The target is an HTH marR-type domain-containing protein from Oxalobacteraceae.

Target sequence: MGERYLKSVRLLAECMQGFERVSGDAVRQNGLTHAQFDIIATLGNTTGMSYKELGERTLITKGTLTGVIERLEQKGLVLRERSCDDKRSFFVRLTPAGDQVFCDVFPKVIARGKELFTAYSDADFAALEDALGLLRARIRGNDDGDSPTPSPFHLKETP

Starting minibinder: MLTEEERKKLERKERKKKLKRLVREYGNTDNEERKIIALYQIEGVYGQIEDEEELKDAVLELLEAFAEVAEENQ

All structures and binding outcomes here are computed predictions, and none has been measured.

## Trial 1: E43F

E43, in the binder's second helix, lies against target F19 and E20 and hydrogen-bonds to S23. What is E43F's predicted effect on binding?

Result: Decline. The ring reaches target M16 but gives up the S23 bond, and binder Y40 loses contact with target H34. In this setting, the losses may outweigh the added packing. The starting design remains the incumbent, the best so far.

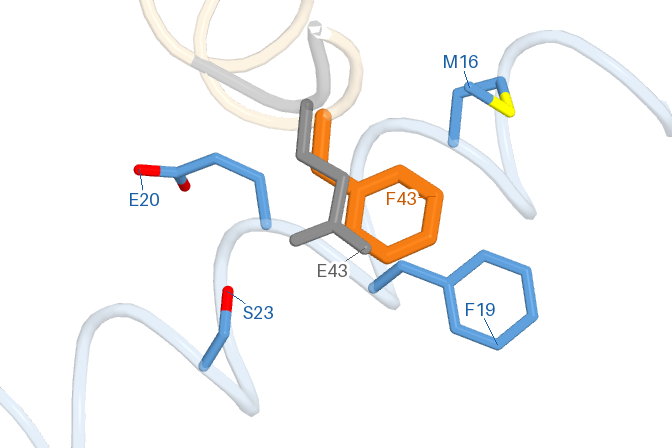
E43F, old side chain gray and new orange, with target M16, F19, E20 and S23 in blue. Only one of the repeated predictions is pictured each time, with dashes for its possible hydrogen bonds; the discussion ignores those that don't recur across predictions.

## Trial 2: E43F and L62M

E43F returns with a mutation at third-helix L62, which touches target M16. Would a colleague be right to expect poorer binding?

Result: Yes, predicted binding weakens. Both new side chains touch target M16, which apparently does not make up for the missing S23 bond.

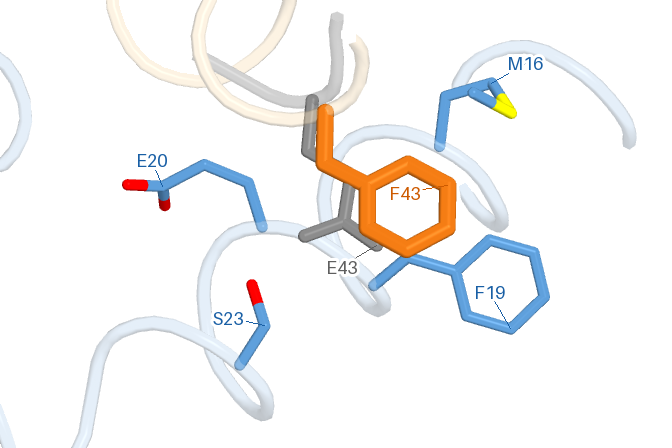
E43F beside target M16, F19, E20 and S23.

## Trial 3: Q74W

Q74 ends the binder chain and has no stable contact with the target. Is Q74W predicted to bind worse than the incumbent?

Result: Yes, far worse. The variant cannot be placed reliably on the target, and the contacts do not explain why.

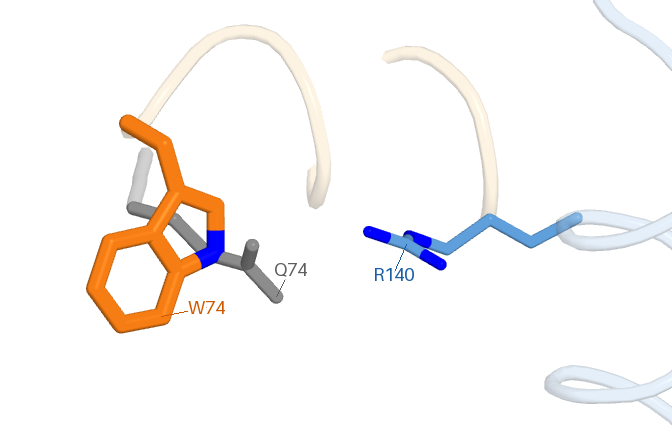
Q74W overlaid on the incumbent's pose, with target R140.

## Trial 4: K56I

K56, in the binder's third helix, rests on target V9. What verdict describes the predicted consequence of K56I?

Result: Improvement. Isoleucine touches the same valine, and a branched hydrocarbon probably suits that nonpolar partner better than a flexible, charged lysine. K56I is carried forward.

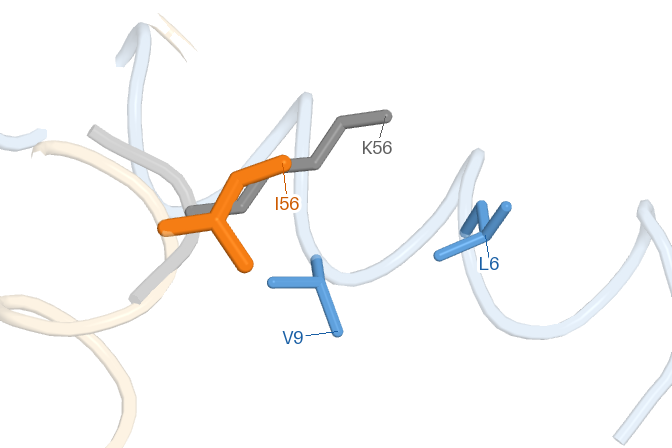
K56I beside target L6 and V9.

## Trial 5: Y46M and V59I

Binder Y46, in helix two, contacts target M16 and Q17, while V59, in helix three, meets target L12 and A13. Is it true that Y46M with V59I weakens modelled binding?

Result: Yes, greatly, and no dependable pose emerges. Losing the ring or crowding the valine's site could be responsible, but the two are not separated.

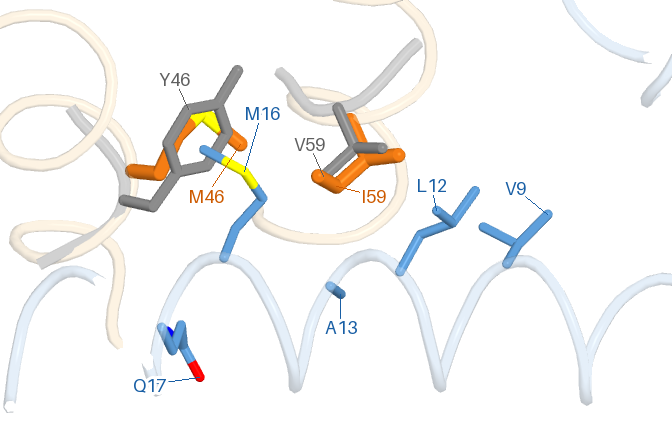
V59I and Y46M with target V9, L12, A13, M16 and Q17.

## Trial 6: E64K

E64, in the binder's third helix, leans on target I139. Does reversing its charge with E64K worsen predicted binding?

Result: No, it improves. Lysine keeps the I139 contact, and its positive charge may suit the nearby target D143. Elsewhere, binder E33 gains contacts with target N45 and F102, while binder Y40 loses a hydrogen bond to target H34. E64K joins the incumbent.

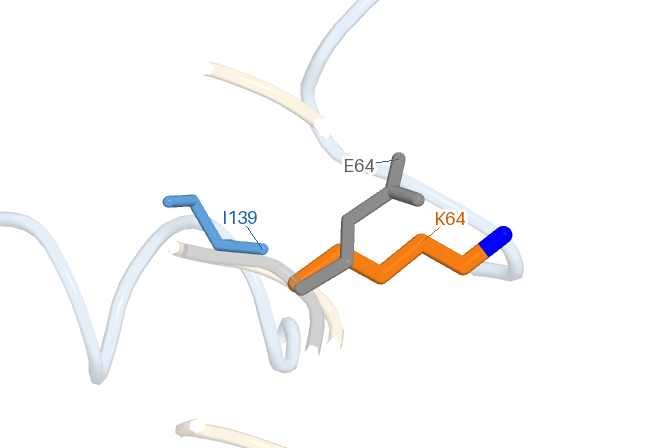
E64K beside target I139.

## Trial 7: L55F

The binder's third-helix L55 sits against target A13 and Q17. In brief, what is L55F expected to do to binding?

Result: A steep decline, with no reliable pose. A rigid ring may be too bulky for the space leucine fills against the target helix.

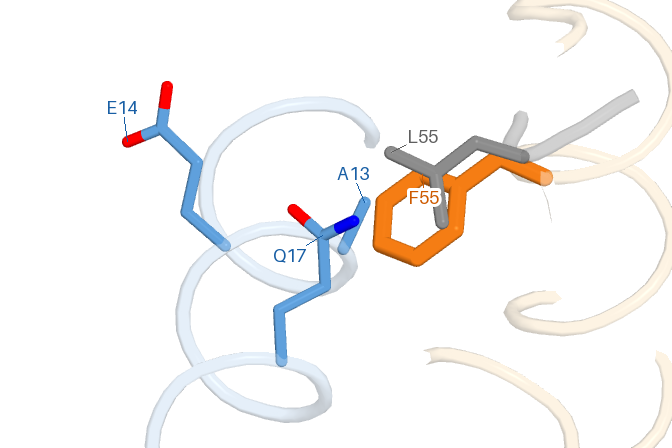
L55F overlaid on the incumbent's pose, with target A13, E14 and Q17.

## Trial 8: E52W and F66Q

In the binder's third helix, E52 forms a salt bridge with target R10, and F66 grazes target R136. A colleague suspects E52W with F66Q binds more poorly; does the prediction agree?

Result: Yes, by a wide margin. Tryptophan lies against target R10 and E14 but cannot form the salt bridge, and glutamine makes no lasting target contact. Either the lost charge pair or the lost phenylalanine, which may support the binder's fold, could matter.

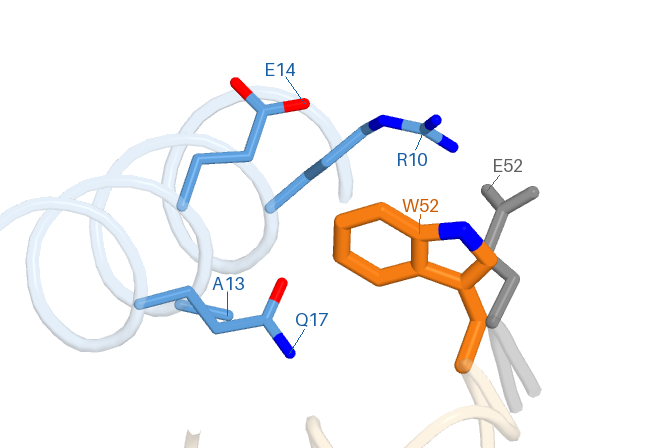
E52W with target R10, A13, E14 and Q17.

## Trial 9: I36G and E43F

In the binder's second helix, I36 touches target F106 and I110, and E43 meets target F19, E20 and S23. Is I36G with E43F predicted to bind worse than the incumbent?

Result: No, better, and both mutations are kept. Glycine only brushes isoleucine's old partners, while phenylalanine again trades target S23 for M16. Binder Y40 and Q48 gain hydrogen bonds to target H34 and the L59 backbone, respectively.

Removing bulk at position 36 may let the helix settle so that the ring fits as it did not earlier. However, I36G is untested alone, and K56I and E64K are now present too.

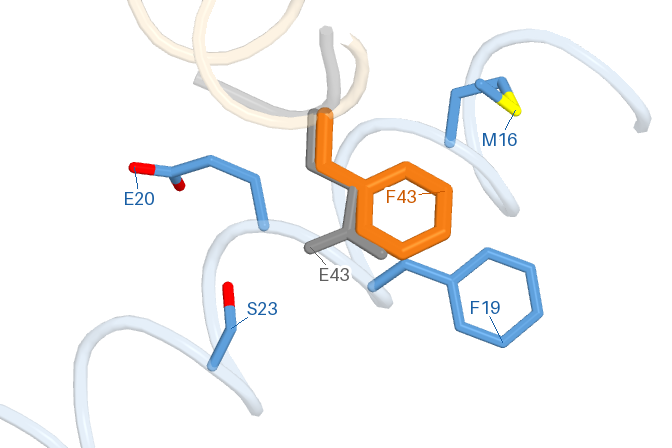
E43F with target M16, F19, E20 and S23.

## Trial 10: K18R and G47N

The binder's first-helix K18 hydrogen-bonds to the backbone of target G55 and T58, and its second-helix G47 skims target E20. How would you sum up the predicted effect of K18R with G47N?

Result: A large decline, leaving no trustworthy pose. Arginine may fit the backbone site poorly, or asparagine may lack room.

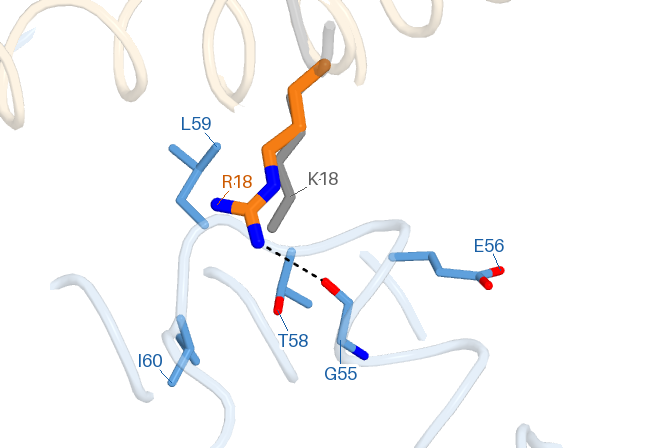
K18R with target G55, E56, T58, L59 and I60.

## Trial 11: Y46F

Binder Y46 now rests on target M16 alone. Is a colleague right that removing its hydroxyl with Y46F should weaken binding?

Result: No, predicted binding is comparable. The ring still meets M16, suggesting the hydroxyl adds little. The incumbent keeps tyrosine.

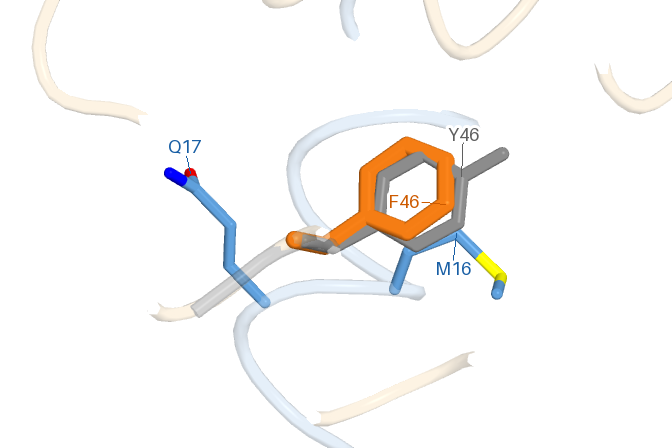
Y46F beside target M16 and Q17.

## Trial 12: Y46F and E71Y

Y46F is now paired with E71Y, at a third-helix position touching target R140. Is this variant expected to bind worse?

Result: No, about equally, so the incumbent stays. Phenylalanine holds on to target M16, while the new tyrosine scarcely reaches R140. Close contact there may be dispensable.

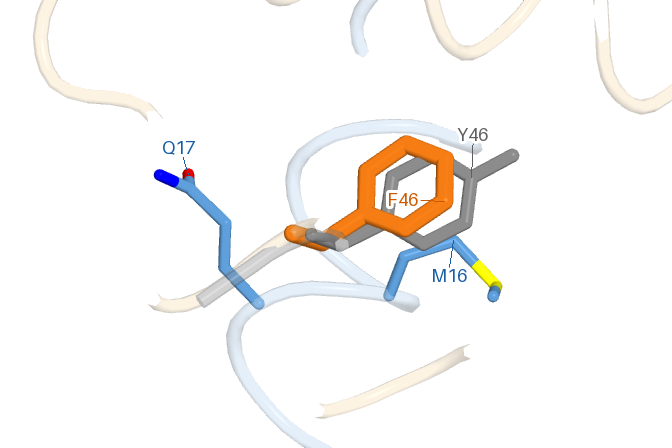
Y46F with target M16 and Q17.

## Trial 13: K64Y

Binder K64 lies against target I139. What is the computed effect of K64Y on binding?

Result: Decline. Tyrosine finds no steady partner, and neighboring binder L63 loses target L135. Lysine probably offers a mix of flexible packing and helpful charge that the ring cannot.

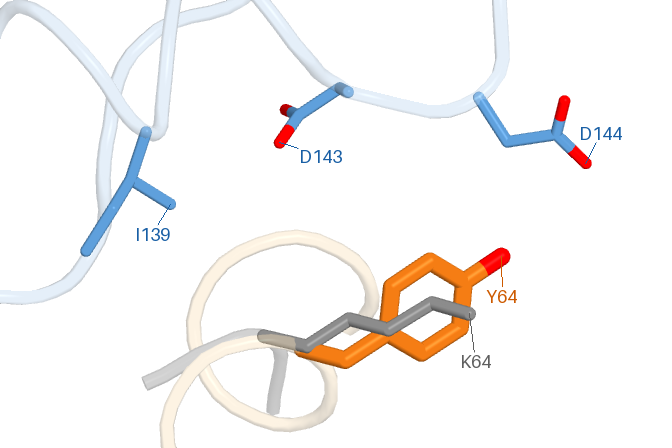
K64Y with target I139, D143 and D144.

## Trial 14: Y46F and G47S

These binder neighbors face the same target helix, with Y46 on M16 and G47 just reaching E20. Would you agree that Y46F with G47S should bind more poorly?

Result: Yes, it is predicted to be much weaker. Serine presses against target E20 and phenylalanine retains M16, but binder Y40 loses its contact with target D38 and its bond to the H34 backbone. Since Y46F alone changes little, G47S is the likely cause, perhaps because even a small side chain displaces the helix.

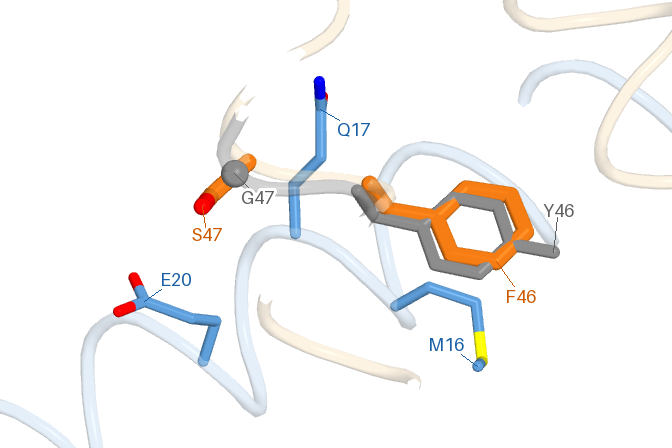
Y46F and G47S with target M16, Q17 and E20.

## Trial 15: E33Q and Y46F

The binder's second-helix E33 hydrogen-bonds to target N45 and touches F102 and F106. Is E33Q, combined with Y46F over target M16, worse in modelled binding?

Result: No, it is comparable, and the incumbent stands. Both positions keep their packing, but the N45 bond disappears, suggesting that neither this bond nor the charge is essential.

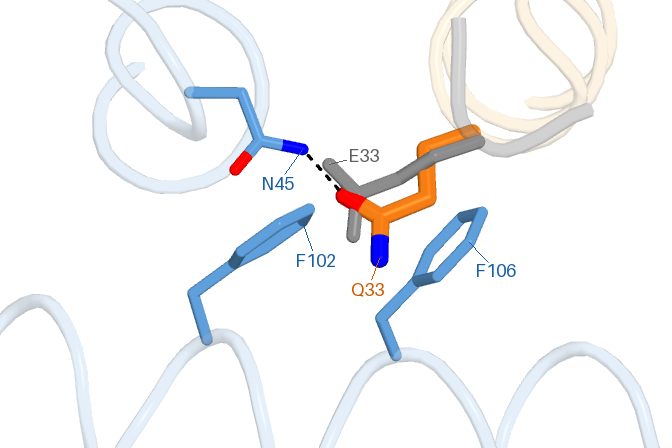
E33Q with target N45, F102 and F106.

## Trial 16: I56K

Binder I56 touches target V9, and I56K restores the original lysine. Which word captures the predicted change in binding?

Result: Decline. Lysine still reaches V9, so, as in trial 4, the nonpolar character of the contact seems to be what counts.

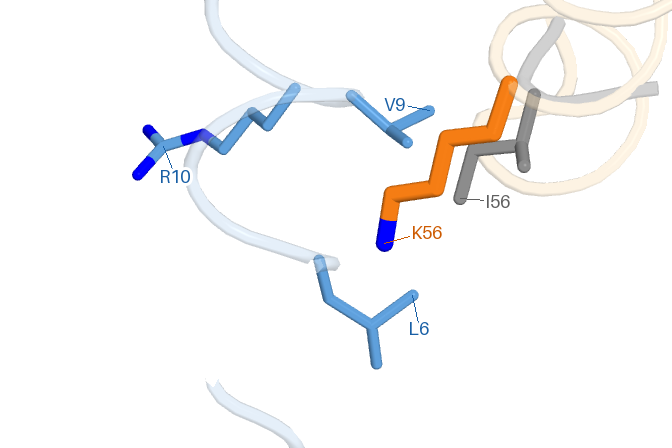
I56K with target L6, V9 and R10.

## Trial 17: K18H

Binder K18 donates hydrogen bonds to the target backbone at G55 and T58. Is a colleague right to expect weaker binding from K18H?

Result: Yes, predicted binding drops. Histidine rests against target E56 and L59 without those bonds, and binder Q41 loses its bond to the target R57 backbone. Histidine probably lacks the reach and dependable charge that suit lysine to backbone carbonyls.

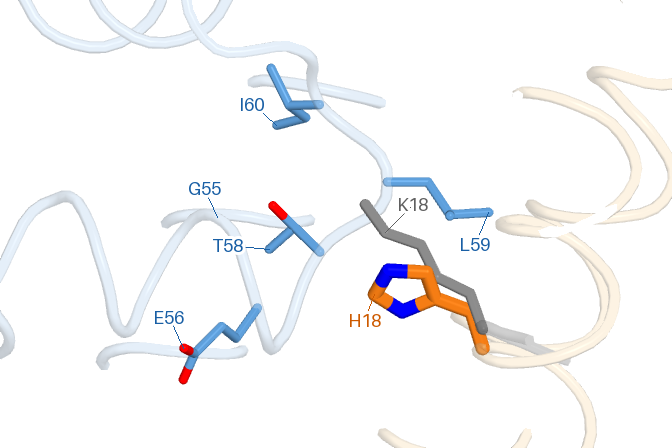
K18H with target G55, E56, T58, L59 and I60.

## What this target wants

The best design carries I36G, E43F, K56I and E64K. It has a confidently modelled interface and is predicted to bind far better than the start.

Final sequence: MLTEEERKKLERKERKKKLKRLVREYGNTDNEERKGIALYQIFGVYGQIEDEEELIDAVLELLKAFAEVAEENQ

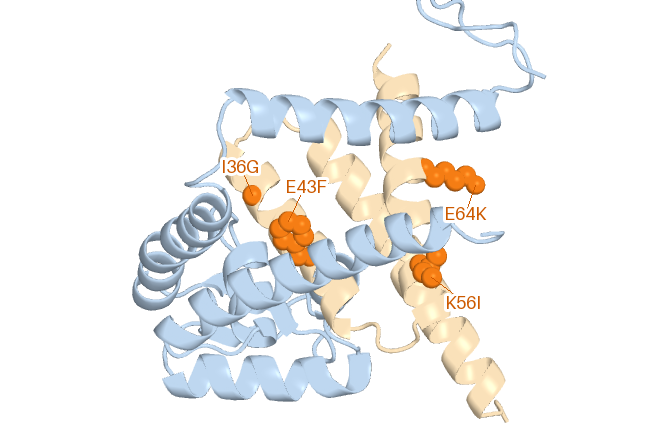
The final complex, with the target pale blue, the binder pale orange and the side chains that differ from the start as orange spheres.

The binder's second and third helices carry most of the modelled interface. In the second, I37 meets target A41, F102 and F106, Y40 nestles among target S23, V27, H34, F37 and D38, and Q41 hydrogen-bonds to target D38 and T42, though these positions are not varied. The predictions favor tyrosine or phenylalanine at binder position 46 and glycine at 47. Phenylalanine at 43 comes out ahead only in the design that also has G36, I56 and K64.

In the third helix, the predictions favor aliphatic side chains, notably binder L55 and I56, along target V9, A13 and Q17. They prefer lysine at 64, near target I139 and D143. The best design also keeps binder E52 paired with target R10, and first-helix K18 bonded to the target backbone.

Binder positions 33 and 71 tolerate the mutations tried. The predictions argue against adding a side chain at 47, putting histidine at 18, or placing aromatic bulk at 55, 64 or 74.